Changing a small binder one round at a time

Target, a DUF4336 domain-containing protein from Polyangiaceae: MAELVPLAEDLWAAEHPLRFAGFLRMNARMTVARLSGGELWVHSPIPIDDSMAAALAKLGRVAYLVAPNRFHNLYIGAASARYPEARVFAAPRVEEKIPSVRIDEVLSADPPAAWGGDVETRLVEGAPMMSEVVFLHHASRTLIVTDLLFNIEEPEGLVSRVVYAAMGTNGKLAMGREWPLIAKDRAALRASVRAVAGLDFDRLIMAHGSVVAEGAKDRVSEALRSYL

Starting binder, a 77-residue minibinder: MIKLSKPAQDVIVHLIFKQPDNGGYQQTEIDDDDDEDDAEALKKAFDKLREAAKKSGGPPSLVKIVNAFEAEIFDDD

Predicted complex (target, then binder):
């Protein structure tokens, strides 16, 4: 059973197990921010059962559902069905992956006005297969990524150790080796990564692995050093 | 700790991330399959990688690389 864990004031997360590529077991993280207007911003939803919905309702109204890249969209349709008044925001070309789900706004470098300036966006360009958008939650100084960085400190099982060794993400905060492989414009990717590393944050949340609760700026700069 | 040659790293990453887009099926729900040990899980993972290599339209040698890598992993040396 997934459980909301507080990470900072107005910031929570919950993890849910999934299978990737048909064989790799991993946890994915849903991140929830309460914005200055009291509404909930929900990044990369996991299944929201009645218990989770009750927990969210105690925090505020679920208003914004975010599909942050072309890989993390498994549960956005179910979340939208559960919260029909919530607006769905998606990274570019995510609609190709989920044609049955209404997308209310495609994300850009200009954050949605509906978010009231509380969350900034950056596009990670140059790898259109992934099409990742990253977010800066200003109040908590938190950088929220999805697959741009992994932080798998203790991979469980032989399969995970093999895969994360291949990705270069076994046991450390790292940008996986898949990024240069899937890049179609490496200069654009490099420029995007540099822009992300330059943002004003001290906390890092990613979809897969341990949150970096403080000192994240230096940790991210080290993990991305080959791009900087 | 598992050490992989660069060609093995490249093949594994390629097969995982270059699979055909099929509507988000690359991420799926976990089946309740609690009894699988590491060796069985890894063998199934290599079966999936072989299937992906066959379906990728890539050279026939891609399957041979997956087979050689599997043999290396299960070799006690």
């Amino acid at each position: 059973m997934a459980e909301l864990v507080p990470l900072a004031e107005d910031l929570w997360a919950a993890e849910h197990p999934l299978r990737f590529a048909g064989f790799l077991r991993m946890n994915a993280r849903m991140t929830v921010a309460r914005l200055s207007g009291g509404e909930l911003w929900v990044h990369s939803p996991i299944p929201i059962d009645d218990s989770m919905a009750a927990a969210l309702a105690k925090l505020g109204r679920v208003a914004y559902l975010v599909a942050p890249n072309r890989f993390h969209n498994l549960y956005i349709g179910a979340a939208s069905a559960r919260y029909p008044e919530a607006r769905v925001f998606a990274a570019p070309r995510v609609e190709e992956k989920i044609p049955s789900v209404r997308i209310d706004e495609v994300l850009s470098a200009d954050p949605p006005a509906a978010w009231g300036g509380d969350v900034e966006t950056r596009l990670v360009e140059g790898a259109p297969m992934m099409s990742e958008v990253v977010f800066l939650h200003h109040a908590s100084r938190t950088l929220i990524v999805t697959d741009l960085l992994f932080n798998i400190e203790e991979p469980e099982g032989l399969v995970s150790r093999v895969v994360y060794a291949a990705m270069g993400t076994n046991g450390k905060l790292a940008m996986g080796r898949e990024w240069p492989l899937i890049a179609k414009d490496r200069a654009a990717l490099r420029a995007s990564v540099r822009a992300v590393a330059g943002l004003d944050f001290d906390r890092l949340i990613m979809a897969h692995g341990s949150v970096v609760a403080e000192g994240a700026k230096d940790r991210v700069s080290e993990a991305l050093r080959s791009y900087l | 700790m598992i050490k992989l040659s660069k060609p093995a790293q490249d093949v594994i990453v390629h097969l995982i991330f270059k699979q055909p887009d099929n509507g988000g099926y690359q991420q799926t729900e976990i089946d309740d399959d609690d009894d699988e040990d590491d060796a069985e899980a890894l063998k199934k993972a290599f079966d999936k990688l072989r299937e992906a290599a066959k379906k990728s339209g890539g050279p026939p040698s891609l399957v041979k690389i997956v087979n050689a890598f599997e043999a290396e992993i299960f070799d006690d040396d």

The structures and every verdict on binding below were computed, not measured, so whether any of these designs really binds is unknown.

Round 1 took the starting design as the baseline and introduced two mutations, F17L in the first helix and Q26M in the loop that follows it. Predicted affinity fell, and the baseline stayed as it was. The binder's Phe17 had packed against Phe20, Met167 and Glu178 of the target, while Gln26 had paired backbone to backbone with the target's Ala21. The model could not place the variant with confidence, so its new contacts are unknown. One possible reason is that leucine, smaller than phenylalanine and not aromatic, filled the space beside Phe20 and Met167 less well, but Q26M may have mattered just as much.

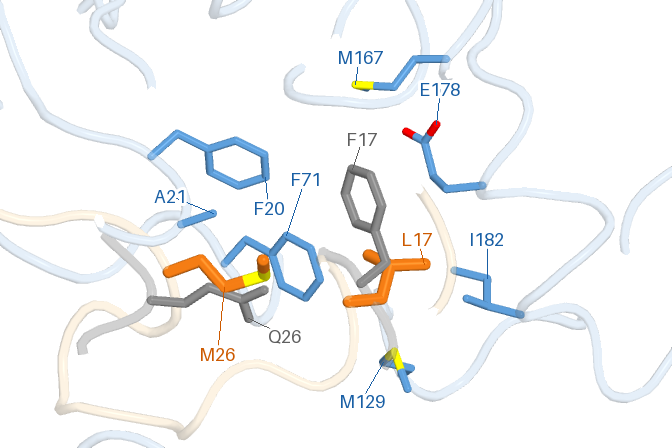
Close-up of F17L and Q26M near target residues Phe20, Ala21, Met167 and Glu178, with the old side chains in gray, the new ones in orange and the target's residues in blue. In every panel, a dashed line is a polar contact in that particular model; some don't hold up in repeat predictions, and the text doesn't count them.

Round 2 returned to the starting design and tried F17H in the first helix together with K48R in the second. This variant was expected to be a weaker binder, and the baseline did not change. Phe17 had the contacts described above, whereas Lys48 had no steady contact with the target. Again no reliable placement came out of the model. Histidine is more polar than phenylalanine, which probably suited the greasy side chains of Phe20 and Met167 poorly.

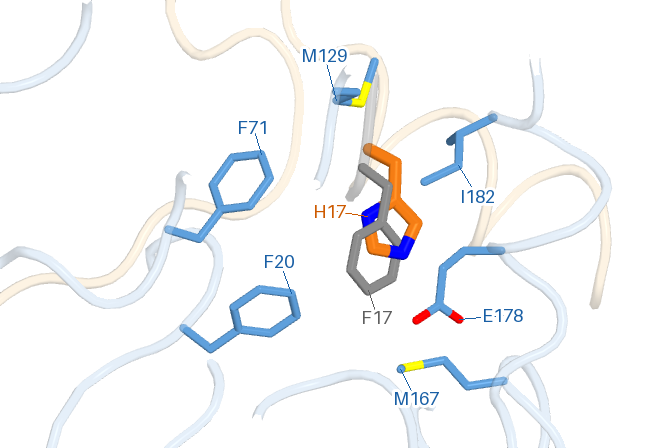
Close-up of F17H near target residues Phe20, Met167, Glu178 and Ile182.

Round 3 combined K6R and H14Q, both in the first helix, with A45F in the second, still on the starting design. Predicted binding was improved, and this triple mutant became the new baseline. Ala45 had touched only Phe23 of the target; Phe45 reached Phe23, Val159, Val162 and Val163. Arg6 now lay against the target's Arg177, despite the like charges, and Gln14 packed on Leu181, which His14 had scarcely met. A few contacts made by Ile2, Ile16 and Lys18 disappeared. The larger nonpolar surface at position 45 is a likely contributor, though the three mutations were never separated.

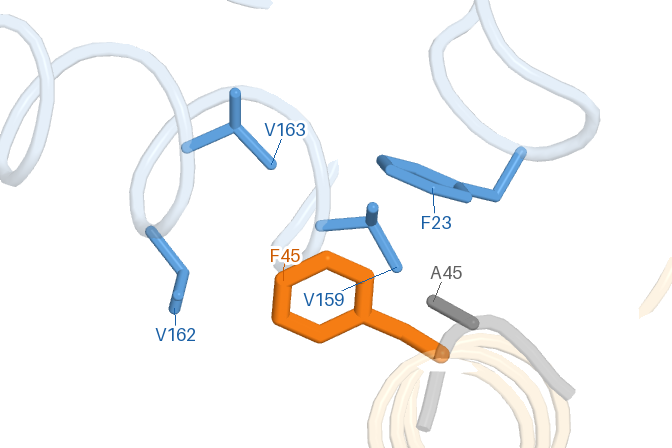
Close-up of A45F near target residues Phe23, Val159, Val162 and Val163.

Round 4 applied Q9S in the first helix, and F45V and K48N in the second, to the new baseline. The set was predicted to be damaging, so the baseline was kept. Gln9 had hydrogen-bonded to the target's Arg177; Ser9 only packed on Ala166. Val45 kept Phe23 and Val159 but lost Val162 and Val163. In this baseline the side chain of Lys48 had bonded to the backbone of the target's Gly22 and packed on Phe23, and Asn48 did neither steadily. Valine's smaller size may explain the contacts lost at position 45, but any of the three changes could have driven the result.

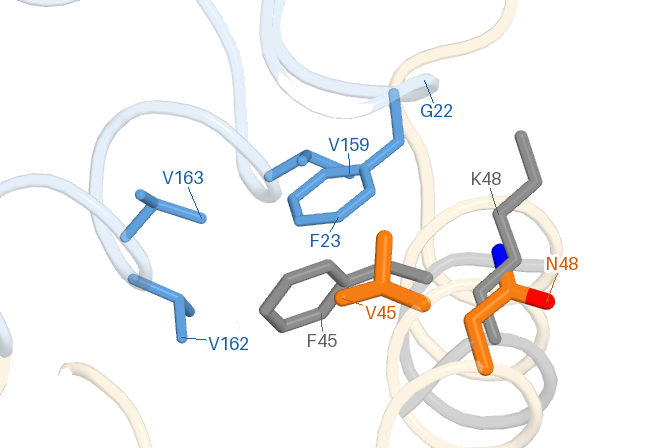
Close-up of F45V and K48N near target residues Gly22, Phe23, Val159, Val162 and Val163.

Round 5 paired D38N with F45E, both in the second helix. Predicted affinity fell sharply, and the baseline stood. Before the change, Asp38 packed on the target's Leu158, and Phe45 sat among Phe23, Val159, Val162 and Val163. The variant's own contacts could not be modelled reliably. Glutamate places a negative charge where the neighbors are nonpolar, a plausible cause of the loss, although D38N came with it.

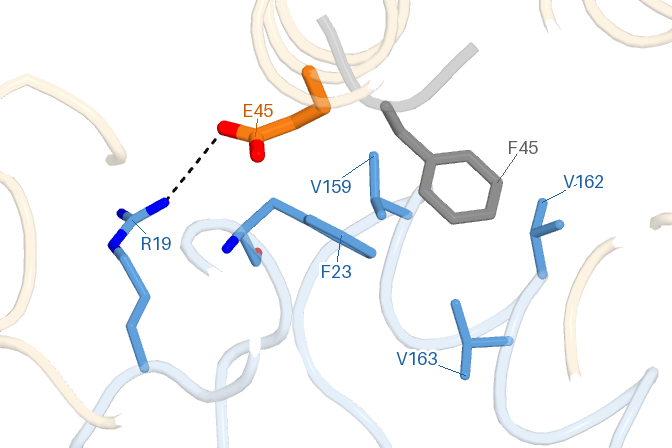
Close-up of F45E near target residues Phe23, Val159, Val162 and Val163.

Round 6 made I30V and D34I, both in the loop between the first and second helices. By the model, the variant was much less likely to bind, and the baseline was retained. Ile30 had packed against Pro17, Leu18, Arg19 and Arg25 of the target, and Asp34 had formed a salt bridge with Arg19. What replaced these contacts is uncertain. Isoleucine carries no charge and cannot form that salt bridge, which makes D34I the more likely culprit, but the pair was not split.

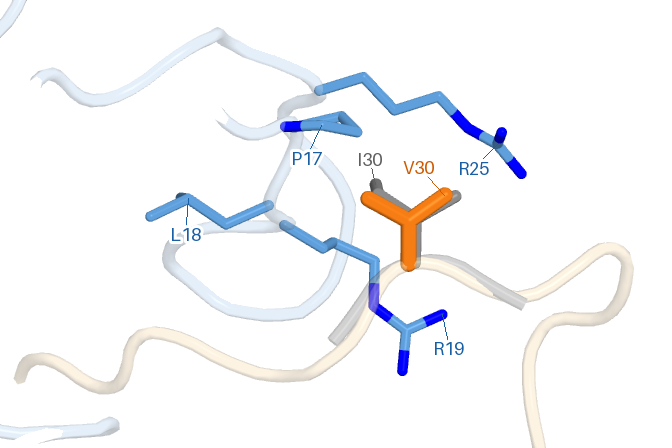
Close-up of I30V near target residues Pro17, Leu18, Arg19 and Arg25.

Round 7 placed three mutations along the first helix: R6D, I12N and K18Q. Predicted binding was greatly reduced, leaving the baseline in place. Arg6 had packed on Arg177, Ile12 had brushed Ala166, and Lys18 had made slight contact with Leu181. R6D put a negative charge where a positive one had faced the target's arginine, a swap that might look helpful on paper. No dependable placement was obtained, and such modest starting contacts do not explain so large a drop.

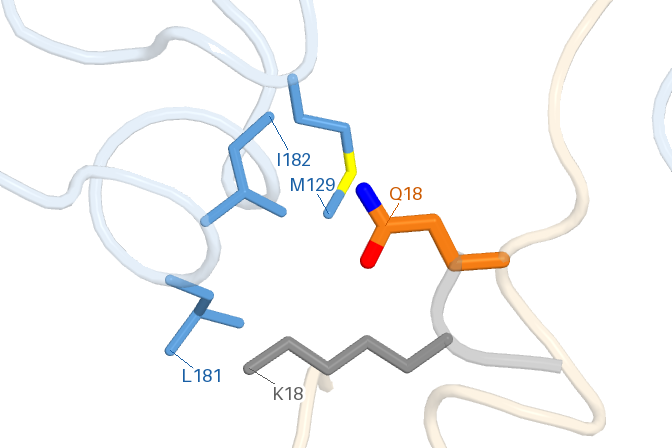
Close-up of K18Q, the variant laid onto the earlier design's pose, near target residues Met129, Leu181 and Ile182.

Round 8 changed two more positions in the first helix, V13H and I16F. The variant was expected to be a far weaker binder, so the baseline remained. Val13 had packed on the target's Ala166, Glu178 and Leu181, and Ile16 on Phe23 and Val163. The modelled complex was too uncertain to show what the new side chains did. A polar histidine next to Ala166 and Leu181 is a reasonable suspect, but the bulk of Phe16 could equally be at fault.

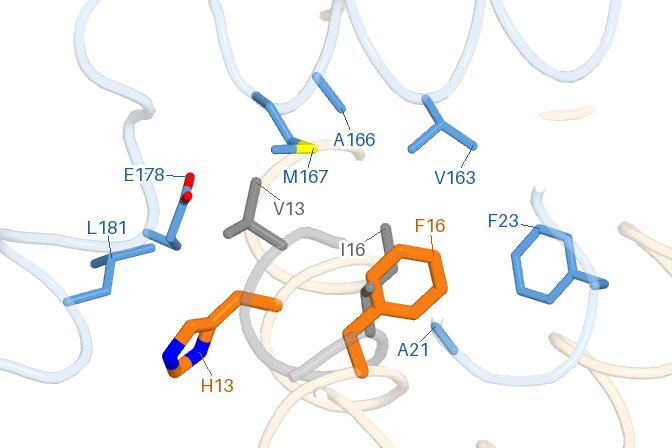
Close-up of V13H and I16F near target residues Phe23, Val163, Ala166, Glu178 and Leu181.

Round 9 tested I2T, near the start of the chain, with I30N in the loop after the first helix. Predicted binding was essentially unchanged, and the baseline was not replaced. Both new residues lost steady contact with the target: Ile2 had packed on Val162 and Ala165, and Ile30 on Pro17, Leu18, Arg19 and Arg25. Elsewhere, Tyr25 gained packing on Phe20 and a hydrogen bond to His72, while Gln27 lost its own bond to His72. The gains may have offset the losses.

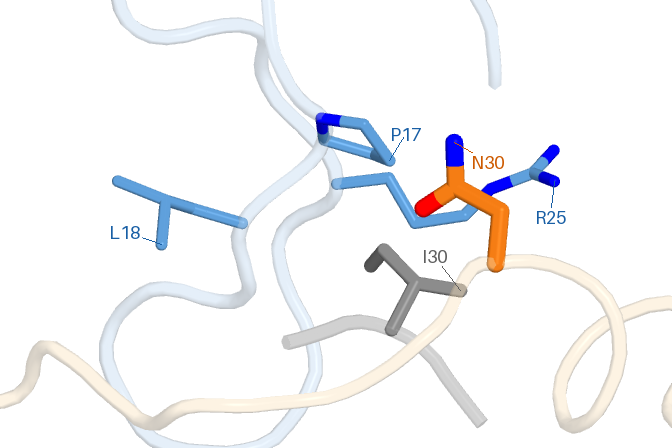
Close-up of I30N, the old binder laid onto the new pose, near target residues Pro17, Leu18 and Arg25.

Round 10 introduced D10S and G23L, both in the first helix. The pair was predicted to be tolerated, with no real change in affinity, and the baseline stayed. Asp10 had packed on the target's Leu181, which Ser10 met only lightly. Gly23 had grazed Ala21, and Leu23 made no steady contact at all. Neither position appeared to carry much of the interface, which fits the flat result.

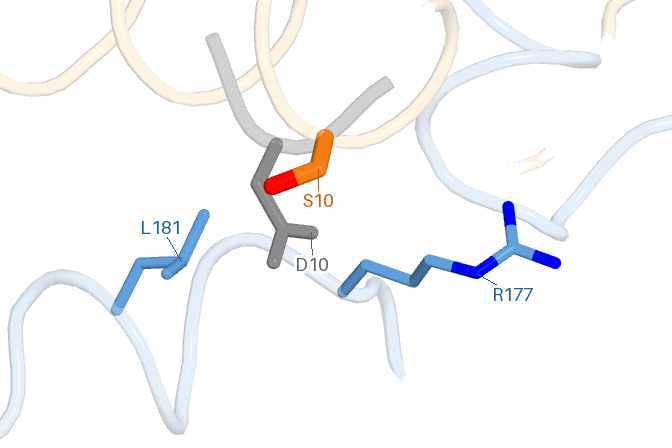
Close-up of D10S near target residues Arg177 and Leu181.

Round 11 brought in three aromatic residues: D31Y in the loop, and A41F and F45Y in the second helix. Predicted affinity dropped by a large margin, and the baseline was carried forward. Asp31 had made a salt bridge with the target's Arg19, Ala41 had only grazed Val159, and Phe45 had packed on Phe23 and the three valines, 159, 162 and 163. The new contacts could not be determined. D31Y removed a negative charge that had faced an arginine, a likely cost, though the other two mutations cannot be cleared.

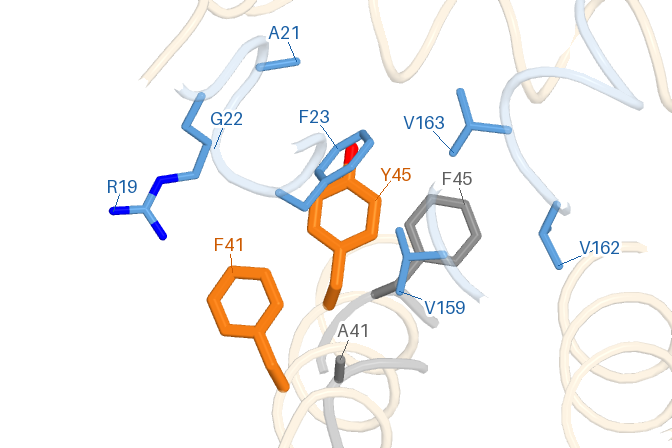
Close-up of A41F and F45Y, the variant laid onto the earlier design's pose, near target residues Phe23, Val159, Val162 and Val163.

Round 12 put two arginines into the second helix, L42R and K48R. The change was predicted to be damaging, and the baseline was unchanged. Leu42 had packed on Leu158 and Val159 of the target, but Arg42 met only the edge of Phe23. Arg48 lacked both the bond to Gly22 and the packing on Phe23 that Lys48 had provided. New packing by Tyr25, Ala41 and Phe45 evidently did not compensate. A charged side chain probably suited Leu158 and Val159 less well than leucine did.

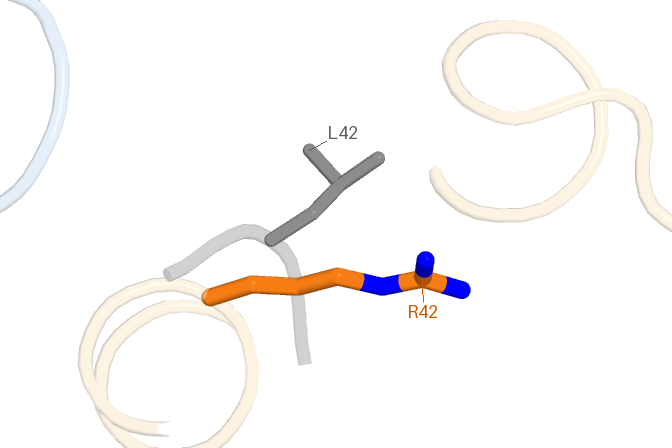
Close-up of L42R, the old binder laid onto the new pose, with no target residue close enough to be drawn.

Round 13 brought back F17L, now joined by P20M near the end of the first helix. Predicted affinity rose by a large margin, and this design became the new baseline. Leu17 gave up Phe20 and Met167 but kept Glu178 and gained Ile182. Pro20 had made no steady contact, whereas Met20 packed on the target's Phe20, Ala21 and Phe23. Val13 and Ile16 both picked up Met167. Met20's nonpolar side chain probably helped, since it covered Phe20 after Phe17 was gone. In round 1, F17L had come with Q26M on a different baseline and fared worse, so F17L cannot be called favorable by itself.

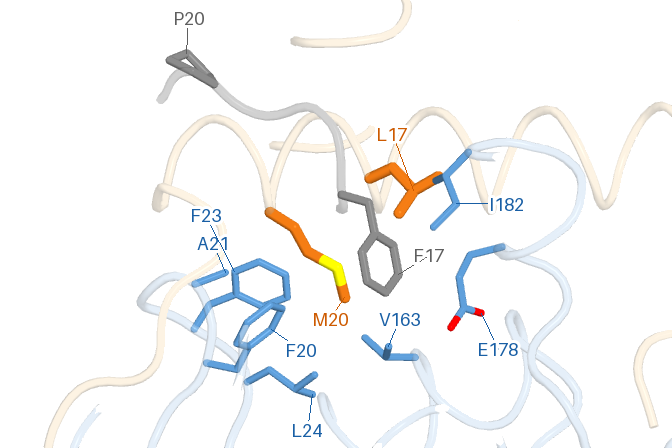
Close-up of F17L and P20M near target residues Phe20, Ala21, Phe23, Glu178 and Ile182.

Round 14 made three mutations on this newer baseline: I30V in the loop, D38S in the second helix and F69A in the third. Predicted binding was reduced, and the baseline held. Val30 still packed on the target's Pro17, Leu18 and Arg19. Ser38 barely met Leu158, and Ala69 lost the packing on Val162 and Ala166 that Phe69 had supplied. The whole binder also shifted. Alanine's much smaller side chain offers a likely partial reason.

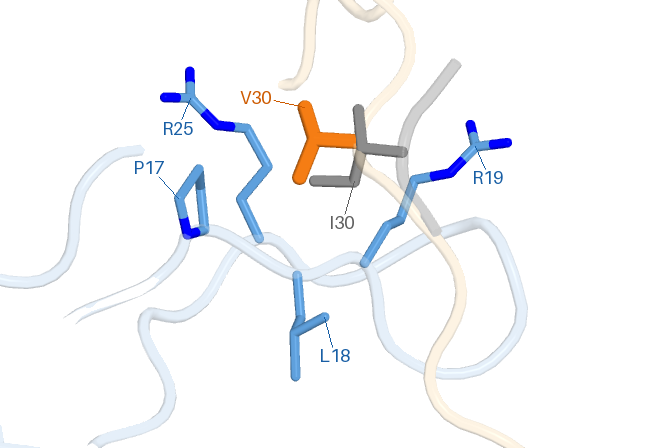
Close-up of I30V near target residues Pro17, Leu18, Arg19 and Arg25.

Round 15 tried D34L in the loop, F45M in the second helix and I73Y in the third. The variant was expected to bind much more weakly, and the baseline stayed. Leu34 lost the salt bridge to the target's Arg19, and Met45 kept Phe23 and Val162 but not Val159 or Val163. Tyr73 still packed on Val162, as Ile73 had. The binder moved, and Asp21 gained a salt bridge with Lys97, without rescuing the prediction. Loss of the charge at position 34 is a probable factor, not an isolated one.

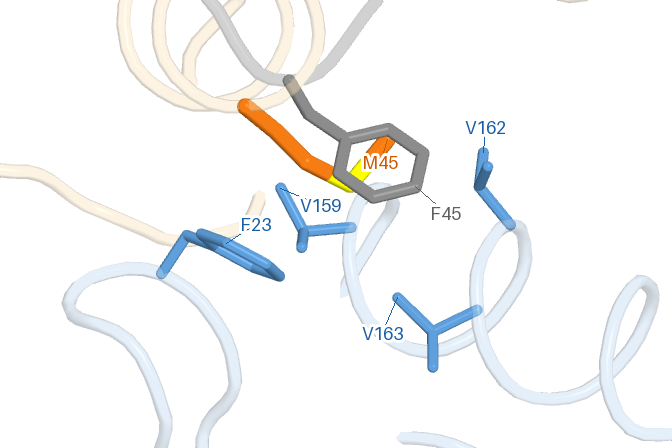
Close-up of F45M near target residues Phe23, Val159, Val162 and Val163.

Round 16 combined Q27L in the loop with D38E in the second helix. The variant was less likely to bind, by the model, so the baseline was kept. Gln27 had packed on Leu18, His72 and Leu74 and hydrogen-bonded to His72; Leu27 still packed on Leu18 and His72, and reached Phe20, but had no such bond. Glu38 actually gained contact, packing on Gly157 and Leu158 and bonding to the backbone of Leu158. The loss of the polar side chain at 27 therefore looks the likelier cause.

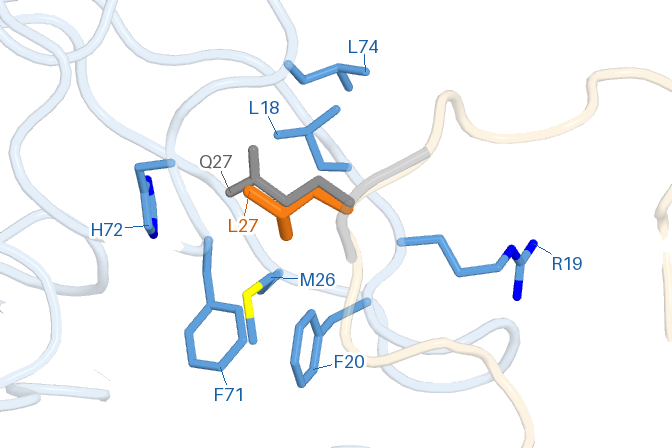
Close-up of Q27L near target residues Leu18, Phe20, His72 and Leu74.

Round 17 made I16L and L17F, neighbors in the first helix. Predicted affinity fell steeply, and the baseline from round 13 stood. Leu16 packed on the target's Phe23 instead of Val163 and Met167. Phe17 regained Met167 and kept Glu178, but lost Ile182. The binder shifted, Gln9 lost its bond to Arg177, and Gln14 gained one to the backbone of Leu181. These mixed changes do not clearly account for the size of the drop.

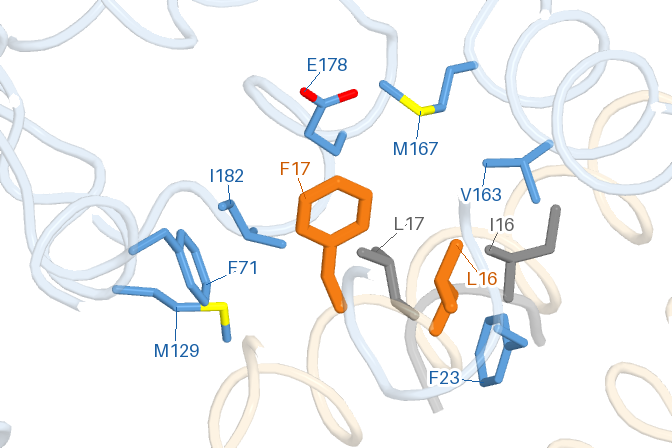
Close-up of I16L and L17F near target residues Phe23, Val163, Met167, Glu178 and Ile182.

The best design overall was therefore the one from round 13, which carries K6R, H14Q, F17L, P20M and A45F and is predicted to bind far better than the starting design.

Final binder: MIKLSRPAQDVIVQLILKQMDNGGYQQTEIDDDDDEDDAEALKKFFDKLREAAKKSGGPPSLVKIVNAFEAEIFDDD

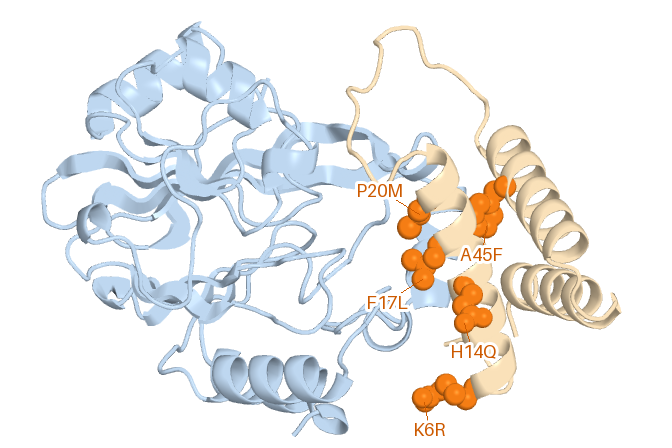
The whole final complex, with the target in pale blue, the binder in pale orange and the side chains that differ from the start shown as orange spheres.

What this target wants, as far as the predictions go, is a nonpolar face on the binder's helices and a polar, partly acidic loop beside it. In the second helix, position 45 favors phenylalanine, set among Phe23, Val159, Val162 and Val163. Valine, glutamate, tyrosine and methionine all appeared there in variants that ranked lower, though always with other mutations. Leucine at 42 suits Leu158 and Val159, and an arginine there is best avoided. Lysine at 48 is the safer choice, since arginine and asparagine appeared only in weaker-ranked sets.

In the first helix, the predictions favor keeping valine at 13 and isoleucine at 16, and pairing leucine at 17 with methionine at 20. That pairing matters, because leucine at 17 without Met20 did not rank well. In the loop, aspartate at 34 faces the target's Arg19, and both nonpolar replacements came with large predicted losses. Glutamine at 27 is favored for its contact with His72. Phenylalanine at 69 in the third helix fills space near Val162 and Ala166.

Some positions looked more forgiving: the mutations at 2, 10, 23 and 30 included pairs with no predicted cost, although valine at 30 also appeared in two weaker sets. Above all, the predictions advise against putting charge into the nonpolar patch around Phe23 and the valines, and against removing the acidic partner of Arg19. Because nearly every lesson here comes from mutations made together, testing them singly would be the natural next step.